The target is a carrier domain-containing protein from the PVC group.

Target sequence: MTQQEIIEKLRTMMRKSSQAQVNWDSVNADSAIASLGFDSLSILDLVYDIQQEFGFEFEAEELVGVKTVGQLATFLEKKQK

Starting minibinder: SSAEERERARILRSARKFRFALRLYLYYKRKEARGEADDEDREIIAKYFRFFRRNRNGMIRLKRALRRGISGADREAYRAAIDMLDRILEIIQ

Predicted starting complex, target first:
């Protein structure tokens, strides 16, 4: 999958999980994950969903420092290789 | 049965969530021990500690369910989950 395809998948997954009022059509690579309604606890459910959807196993601390949708997509893109 | 499969999935999802929280908690605790934690890091540590305390009885029930469900194929995964939950319960004692 390309980074753009991963971003589209992430947007769909985040929309389903988030309680926040977000204009999901405007979400892009520069969007901060925290601004989309994911705090340190709700991110745990998102991480689980990512692992199930993409079929990758990784530990949650590998995502420390990942703050934007684009950074997350880049991380996932590298895992698929 | 389908009900047993749904229960197994619920147990494993819950155990995985506690594992993620423990791994992040320990990451930030190690950062704190090195003197490298900022205020945001300390708040994350506190948030996970409160999450663990809030879920103490839930983790005890989860351990019990894991012990009942131990079978050949899942045995090592379930044992690892129990050990992980014991680690959390020790932290908040």
């Amino acid at each position: 999958m390309t980074q753009q395809e991963i971003i589209e998948k992430l947007r769909t997954m985040m929309r389903k999980s988030s309680q926040a009022q977000v204009n999901w059509d405007s979400v892009n690579a520069d969007s901060a994950i925290a601004s989309l309604g994911f705090d340190s606890l709700s991110i745990l459910d998102l991480v689980y969903d990512i692992q199930q959807e993409f079929g990758f196993e990784f530990e949650a601390e590998e995502l420390v420092g990942v703050k934007t949708v684009g950074q997350l997509a880049t991380f996932l893109e590298k895992k698929q290789k | 049965s389908s009900a047993e499969e749904r229960e197994r999935a619920r147990i494993l999802r819950s155990a995985r969530k506690f594992r993620f929280a423990l791994r992040l908690y320990l990451y930030y605790k190690r950062k704190e021990a090195r003197g490298e934690a900022d205020d945001e890091d300390r708040e994350i540590i506190a948030k996970y500690f409160r999450f663990f305390r809030r879920n103490r009885n839930g983790m005890i029930r989860l351990k019990r369910a894991l012990r009942r469900g131990i079978s050949g194929a899942d045995r090592e995964a379930y044992r690892a989950a129990i050990d992980m939950l014991d680690r959390i319960l020790e932290i908040i004692q």

All structures here are computed, and candidates are judged by prediction rather than by measured affinity.

The first candidate carries F20M, A46E and I92F. Binder F20 rests against target V47, Y48, Q51 and A60, while A46 and I92 make no lasting contact. In the model, these replacements seem favorable to binding, and the candidate becomes the baseline. M20 gives up target Q51 and reaches L44, while the other two positions stay off the interface. Flexible methionine may fit this hydrophobic patch better than a rigid ring, though its effect is not isolated.

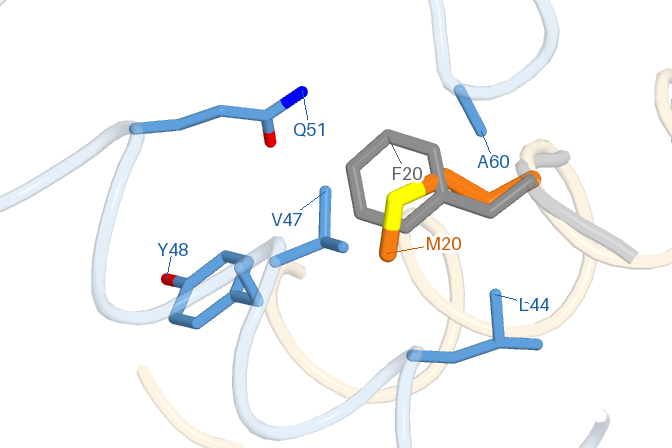
F20M beside target L44, V47, Y48, Q51 and A60, with the old side chain gray, the new one orange and target residues blue. Only one of the repeated predictions is pictured each time, with dashes for its possible hydrogen bonds; some don't hold up in repeat predictions, and the text doesn't count them.

Next come R23T and Y28F. Binder R23 forms salt bridges with target E59 and E61, and Y28 grazes V64. Predicted binding comes out about equal to the baseline, which stays. T23 touches only target E61, but F28 settles onto V64 and binder R30 pairs with E61, perhaps offsetting the lost bridges.

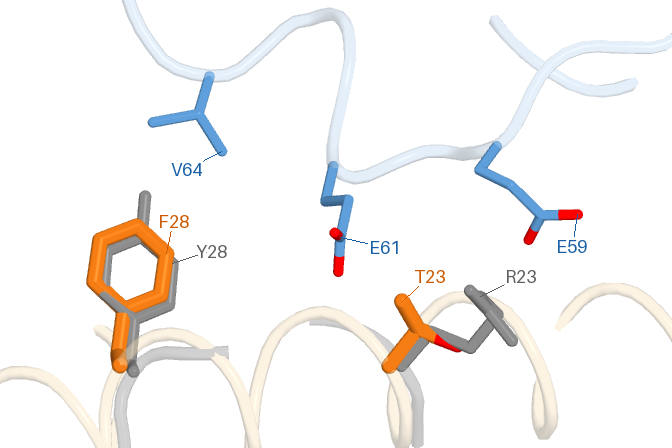
R23T and Y28F with target E59, E61 and V64.

L24H and Y28D change the leucine lying on target A60 and E61 and the tyrosine near V64. This variant is expected to bind far less tightly than the baseline. No reliable pose emerges, so its contacts are unknown. Polar groups may suit this partly nonpolar surface poorly, and target E61 could repel the aspartate.

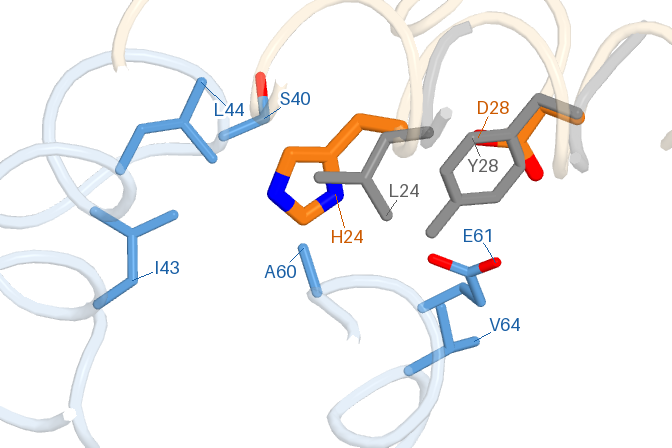
L24H and Y28D laid onto the earlier design's pose, with target S40, I43, L44, A60, E61 and V64.

The next candidate combines M20F, K47E and Y48F. Binder M20 covers target L44, V47, Y48 and A60. Binder K47 pairs with target D39 and touches L41, while binder Y48 lies on target S40 and L41 and hydrogen-bonds to the S40 backbone. The modelled complex appears much less stable than the baseline. F20 still finds packing partners, but binder E47 and F48 have no steady contacts. Reversing a charge near target D39 and removing the hydroxyl plausibly loosen the second helix.

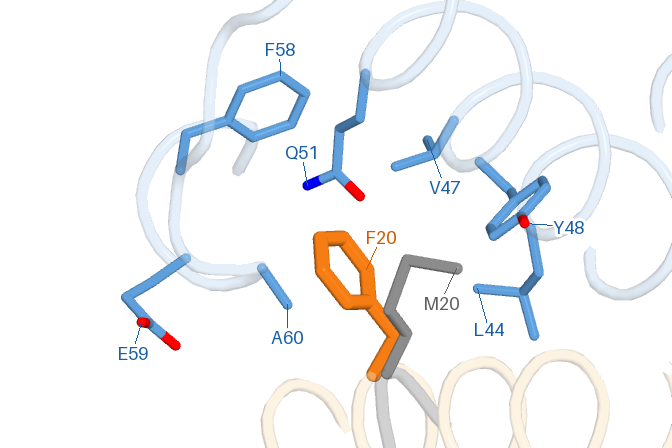
M20F with target L44, V47, Y48, Q51, F58, E59 and A60.

R13Y and F51L replace an arginine that bridges target D45 and D49 and lies on target Y48, and a phenylalanine that rests on L41. The predicted complex seems far more loosely bound. Y13 keeps the packing and hydrogen-bonds to target D45, and binder L51 still touches L41, but binder K47 loses its contacts. A neutral hydroxyl is probably a poor substitute for a positive charge beside these aspartates.

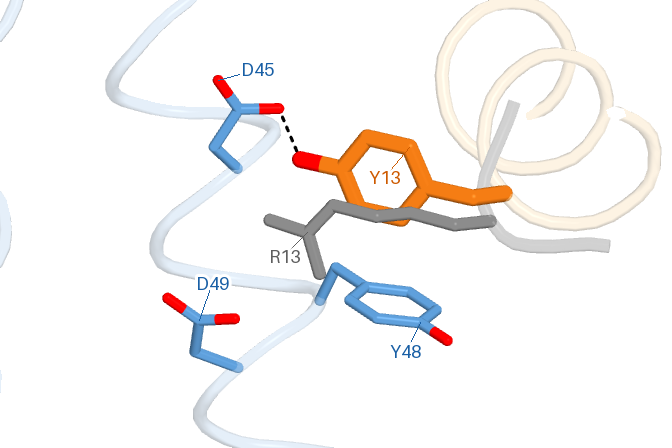
R13Y with target D45, Y48 and D49.

R13W, R16F, K47S and L89F enter together. Binder R13 and K47 hold the salt bridges just described, R16 lies on target Y48 and hydrogen-bonds to Q51, and L89 has no steady partner. The variant is predicted to be a stronger binder and becomes the baseline. Binder F16 spreads over target V47, Y48 and Q51, binder S47 hydrogen-bonds to target S40, and M20 shifts from V47 to L63. W13 keeps only its packing on target Y48, and F89 stays off the interface. The new contacts may outweigh the lost salt bridges, but no single replacement can be credited.

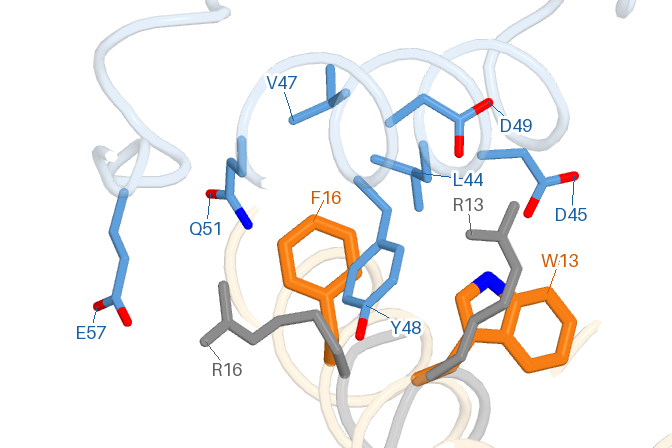
R16F and R13W with target L44, D45, V47, Y48, D49, Q51 and E57.

L12Q and W13R follow. Binder L12 has no steady contact, and W13 lies on target Y48. In the model these replacements seem favorable to binding, and both enter the baseline. R13 recovers its bridges to target D45 and D49 while still covering Y48, which Q12 only brushes. Arginine's combination of charge and packing is the likely reason, suggesting that the previous candidate gained despite its tryptophan.

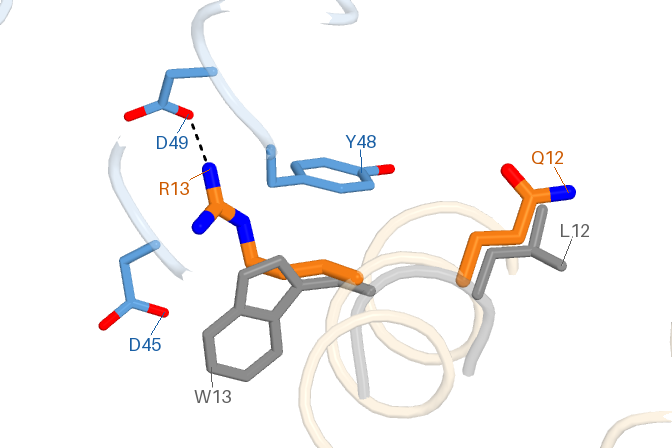
W13R and L12Q with target D45, Y48 and D49.

The next replacements are A9K, F16M and Y48F. Binder A9 skims target Y48, and F16 covers target V47, Y48 and Q51. Binder Y48 bonds to the target S40 backbone and lies on S40, L41 and L44. Computed binding comes out weaker than for the baseline. Binder F48 keeps the packing but lacks the hydrogen bond, M16 reaches only target Y48, and K9 adds little. Either the missing hydroxyl or the reduced coverage could be responsible.

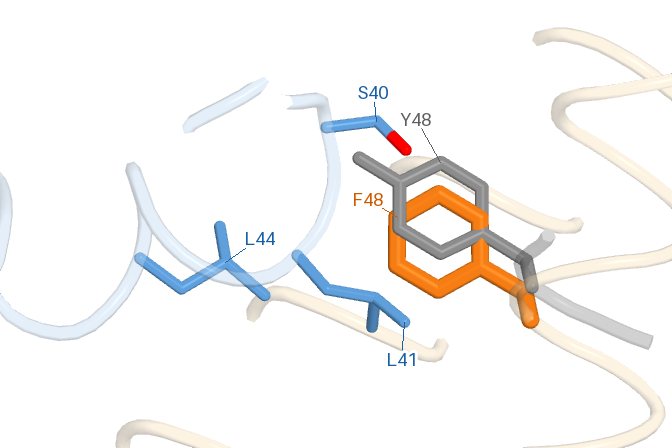
Y48F with target S40, L41 and L44.

Another candidate carries Q12R, S47K, N55L and F92L. Binder Q12 brushes target Y48, binder S47 hydrogen-bonds to target S40, and N55 and F92 have no steady partners. It is expected to bind much less tightly than the baseline. Binder K47 trades the hydrogen bond for packing on target D39 and L41 and a salt bridge to D39, while the other replacements add no firm contact. The contacts do not explain so large a drop.

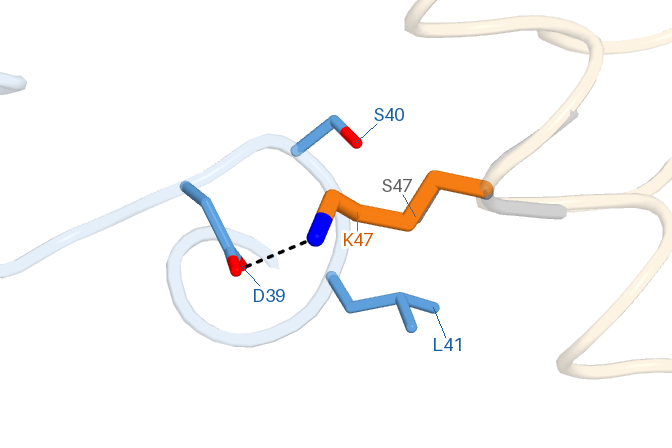
S47K with target D39, S40 and L41.

L24V and Y27T alter the residues resting on target A60 and V64, respectively. The modelled complex appears far less stable than the baseline. V24 still meets target A60 and T27 touches E61 and V64, but binder M20 loses L44 and R23 loses A60. Short, beta-branched side chains may fill this space less well, and they also tend to weaken helices.

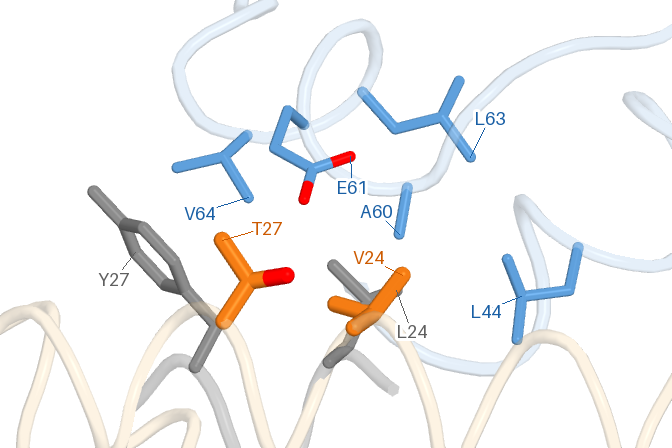
L24V and Y27T with target L44, A60, E61, L63 and V64.

R13Y, M20L, A21F and Y48M are tried together. Binder R13 bridges target D45 and D49, M20 contacts L44, A60 and L63, A21 grazes L44, and binder Y48 bonds to the S40 backbone. The predicted complex seems much more loosely bound. The model finds no dependable pose, so the cause is uncertain. The candidate removes both a charge and a hydrogen-bond donor while adding a ring where space may be tight.

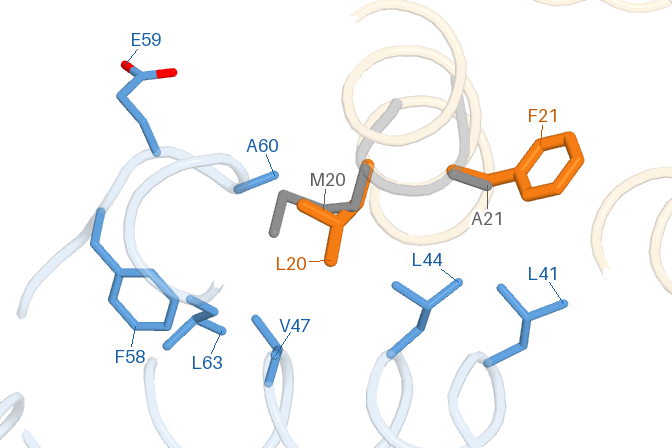
M20L and A21F with target L41, L44, V47, F58, E59, A60 and L63.

R13G and S47F replace the binder's partners for the target D45/D49 pair and for S40. This variant is predicted to be a far weaker binder than the baseline. G13 hardly reaches target Y48. Binder F47 lies on target S40 and L41, but binder Y48 loses L41 and L44, and binder I44 loses S40. Besides the missing salt bridges, the new ring may push its neighbors off the target.

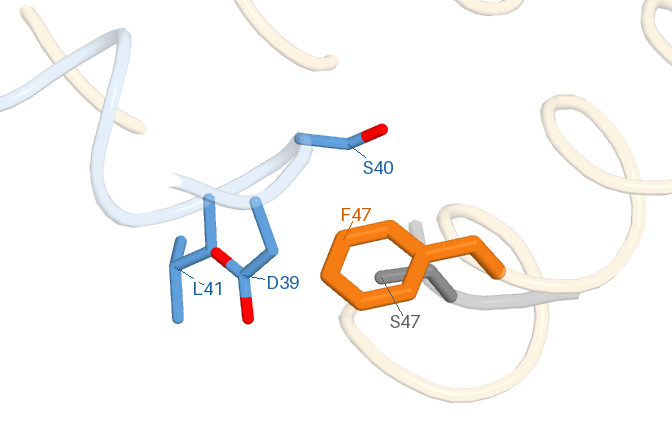
S47F with target D39, S40 and L41.

Q12L and A21L change residues that only skim target Y48 and L44, respectively. In the model, the pair seems strongly unfavorable to binding. L12 remains marginal, while L21 presses on target L41 and L44. Binder Y48 loses its hydrogen bond and its contact with L44, and binder I44 leaves target S40. Since earlier baselines tolerated L12, crowding at position 21 is the likelier cause.

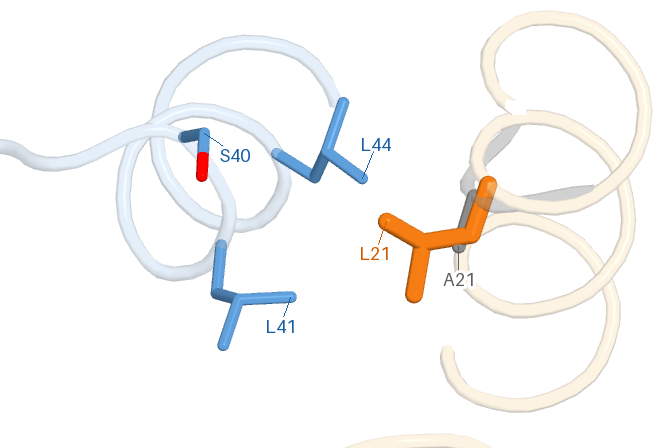
A21L with target S40, L41 and L44.

Next are K17R and Y27V. Binder K17 lies along target L44 and D45 and forms a salt bridge with D45, while Y27 covers V64. Computed binding comes out weaker than for the baseline. R17 keeps the bridge but not the packing, V27 meets target E61 instead of V64, and binder R23 loses A60 and its bridge to E61. Binder Y28 and R30 pick up V64 and E61, apparently without making up the difference. Charge alone may not suffice at position 17.

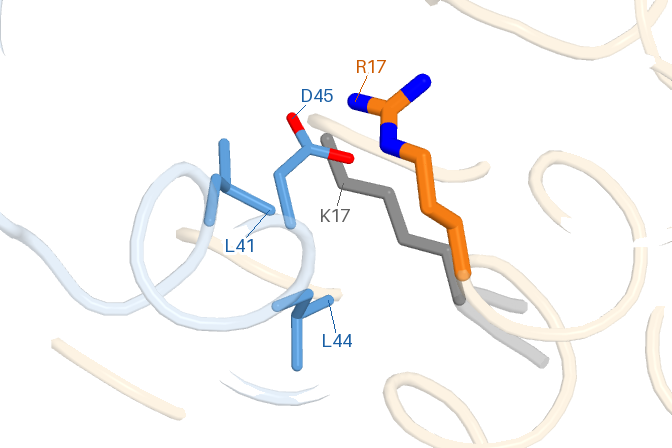
K17R with target L41, L44 and D45.

F16V, K17A and Y28F alter the ring on target V47, Y48 and Q51, the lysine on L44 and D45, and the tyrosine near V64. The variant is expected to bind far less tightly than the baseline. V16 retains only target Y48, A17 scarcely reaches L44, and F28 rests on V64. Y28F appeared earlier in a neutral candidate, so the shortened side chains and lost salt bridge probably matter more.

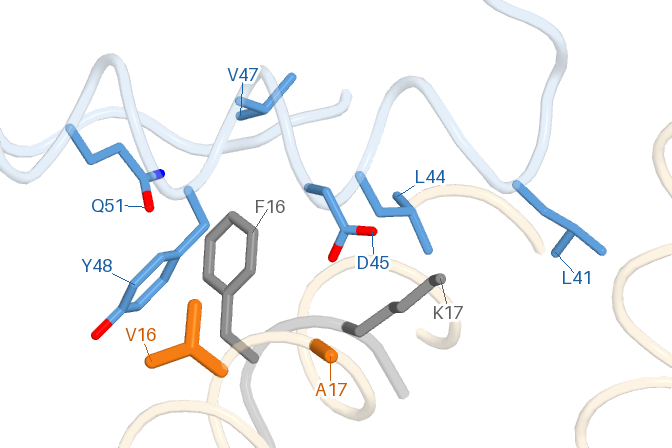
F16V and K17A with target L41, L44, D45, V47, Y48 and Q51.

A further candidate combines A9K, R13Y, F16V and L24A. Binder A9, R13 and F16 all approach target Y48, with R13 also bridging D45 and D49 and F16 covering V47 and Q51. Binder L24 sits on target A60. The modelled complex appears much less stable than the baseline. Y13 offers a hydrogen bond to target D45 in place of the bridges, V16 touches only Y48, A24 just brushes E61, and K9 finds no partner. Binder K17 also loses its packing. Losses of charge and hydrophobic coverage likely add up.

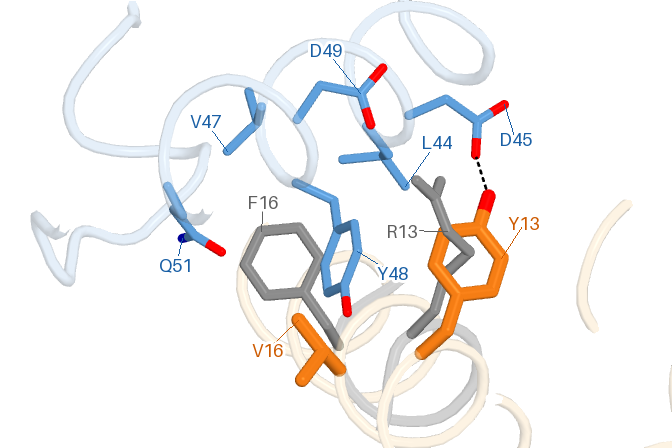
F16V and R13Y with target L44, D45, V47, Y48, D49 and Q51.

R13A, K17E, Y27F and F51Y change both basic residues facing target D45, along with the rings on V64 and L41. The predicted complex seems far more loosely bound. Binder F27 and Y51 keep their partners, but A13 only touches target Y48, and E17 places a negative charge beside D45. Exchanging attraction for repulsion is the most plausible explanation.

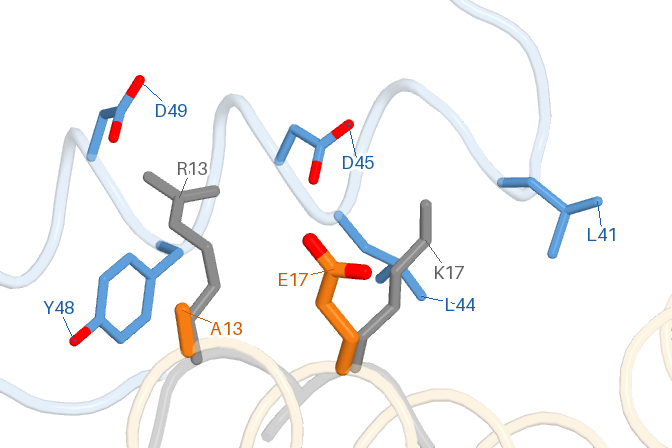
K17E and R13A with target L41, L44, D45, Y48 and D49.

The best design is the baseline established by L12Q and W13R. It differs from the start by L12Q, R16F, F20M, A46E, K47S, L89F and I92F, and is predicted to bind far better, with a confidently modelled interface.

Final sequence: SSAEERERARIQRSAFKFRMALRLYLYYKRKEARGEADDEDREIIESYFRFFRRNRNGMIRLKRALRRGISGADREAYRAAIDMLDRIFEIFQ

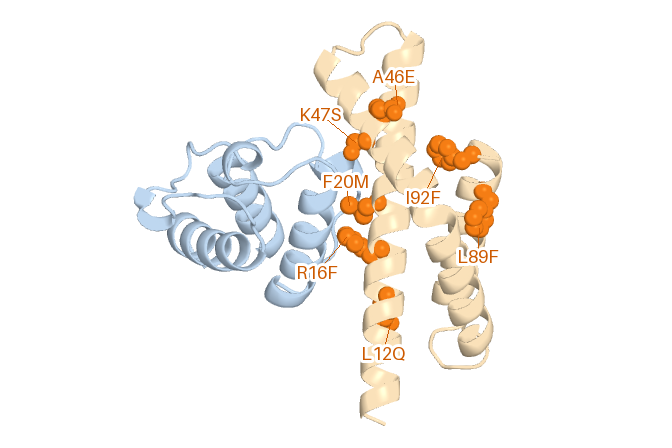
The final complex, with the target pale blue, the binder pale orange and side chains that differ from the start as orange spheres.

For this target, the predictions favor positive charge facing its acidic residues, with hydrophobic packing alongside. On the binder's first helix, R13 pairs with target D45 and D49, and K17 pairs with D45 while lying on L44. Position 16 suits an aromatic ring over target V47, Y48 and Q51, and position 20 a flexible nonpolar chain reaching L44, A60 and L63. Binder L24 and Y27 cover target A60 and V64. Binder R23 bridges target E59 and E61, though it looks more replaceable.

On the second helix, the predictions favor a small hydrogen-bonding residue at position 47, tyrosine at 48 to reach the target S40 backbone, and phenylalanine at 51 on target L41. Binder I44 and E40 add packing on target S40 and a salt bridge to K67, respectively.

The models argue against removing the charge at binder positions 13 or 17, placing acids near target D39, D45 or E61, shrinking positions 16, 24 or 27, enlarging 21 or 47, and dropping the hydroxyl at 48. Because every candidate carries several replacements, these preferences remain inferences.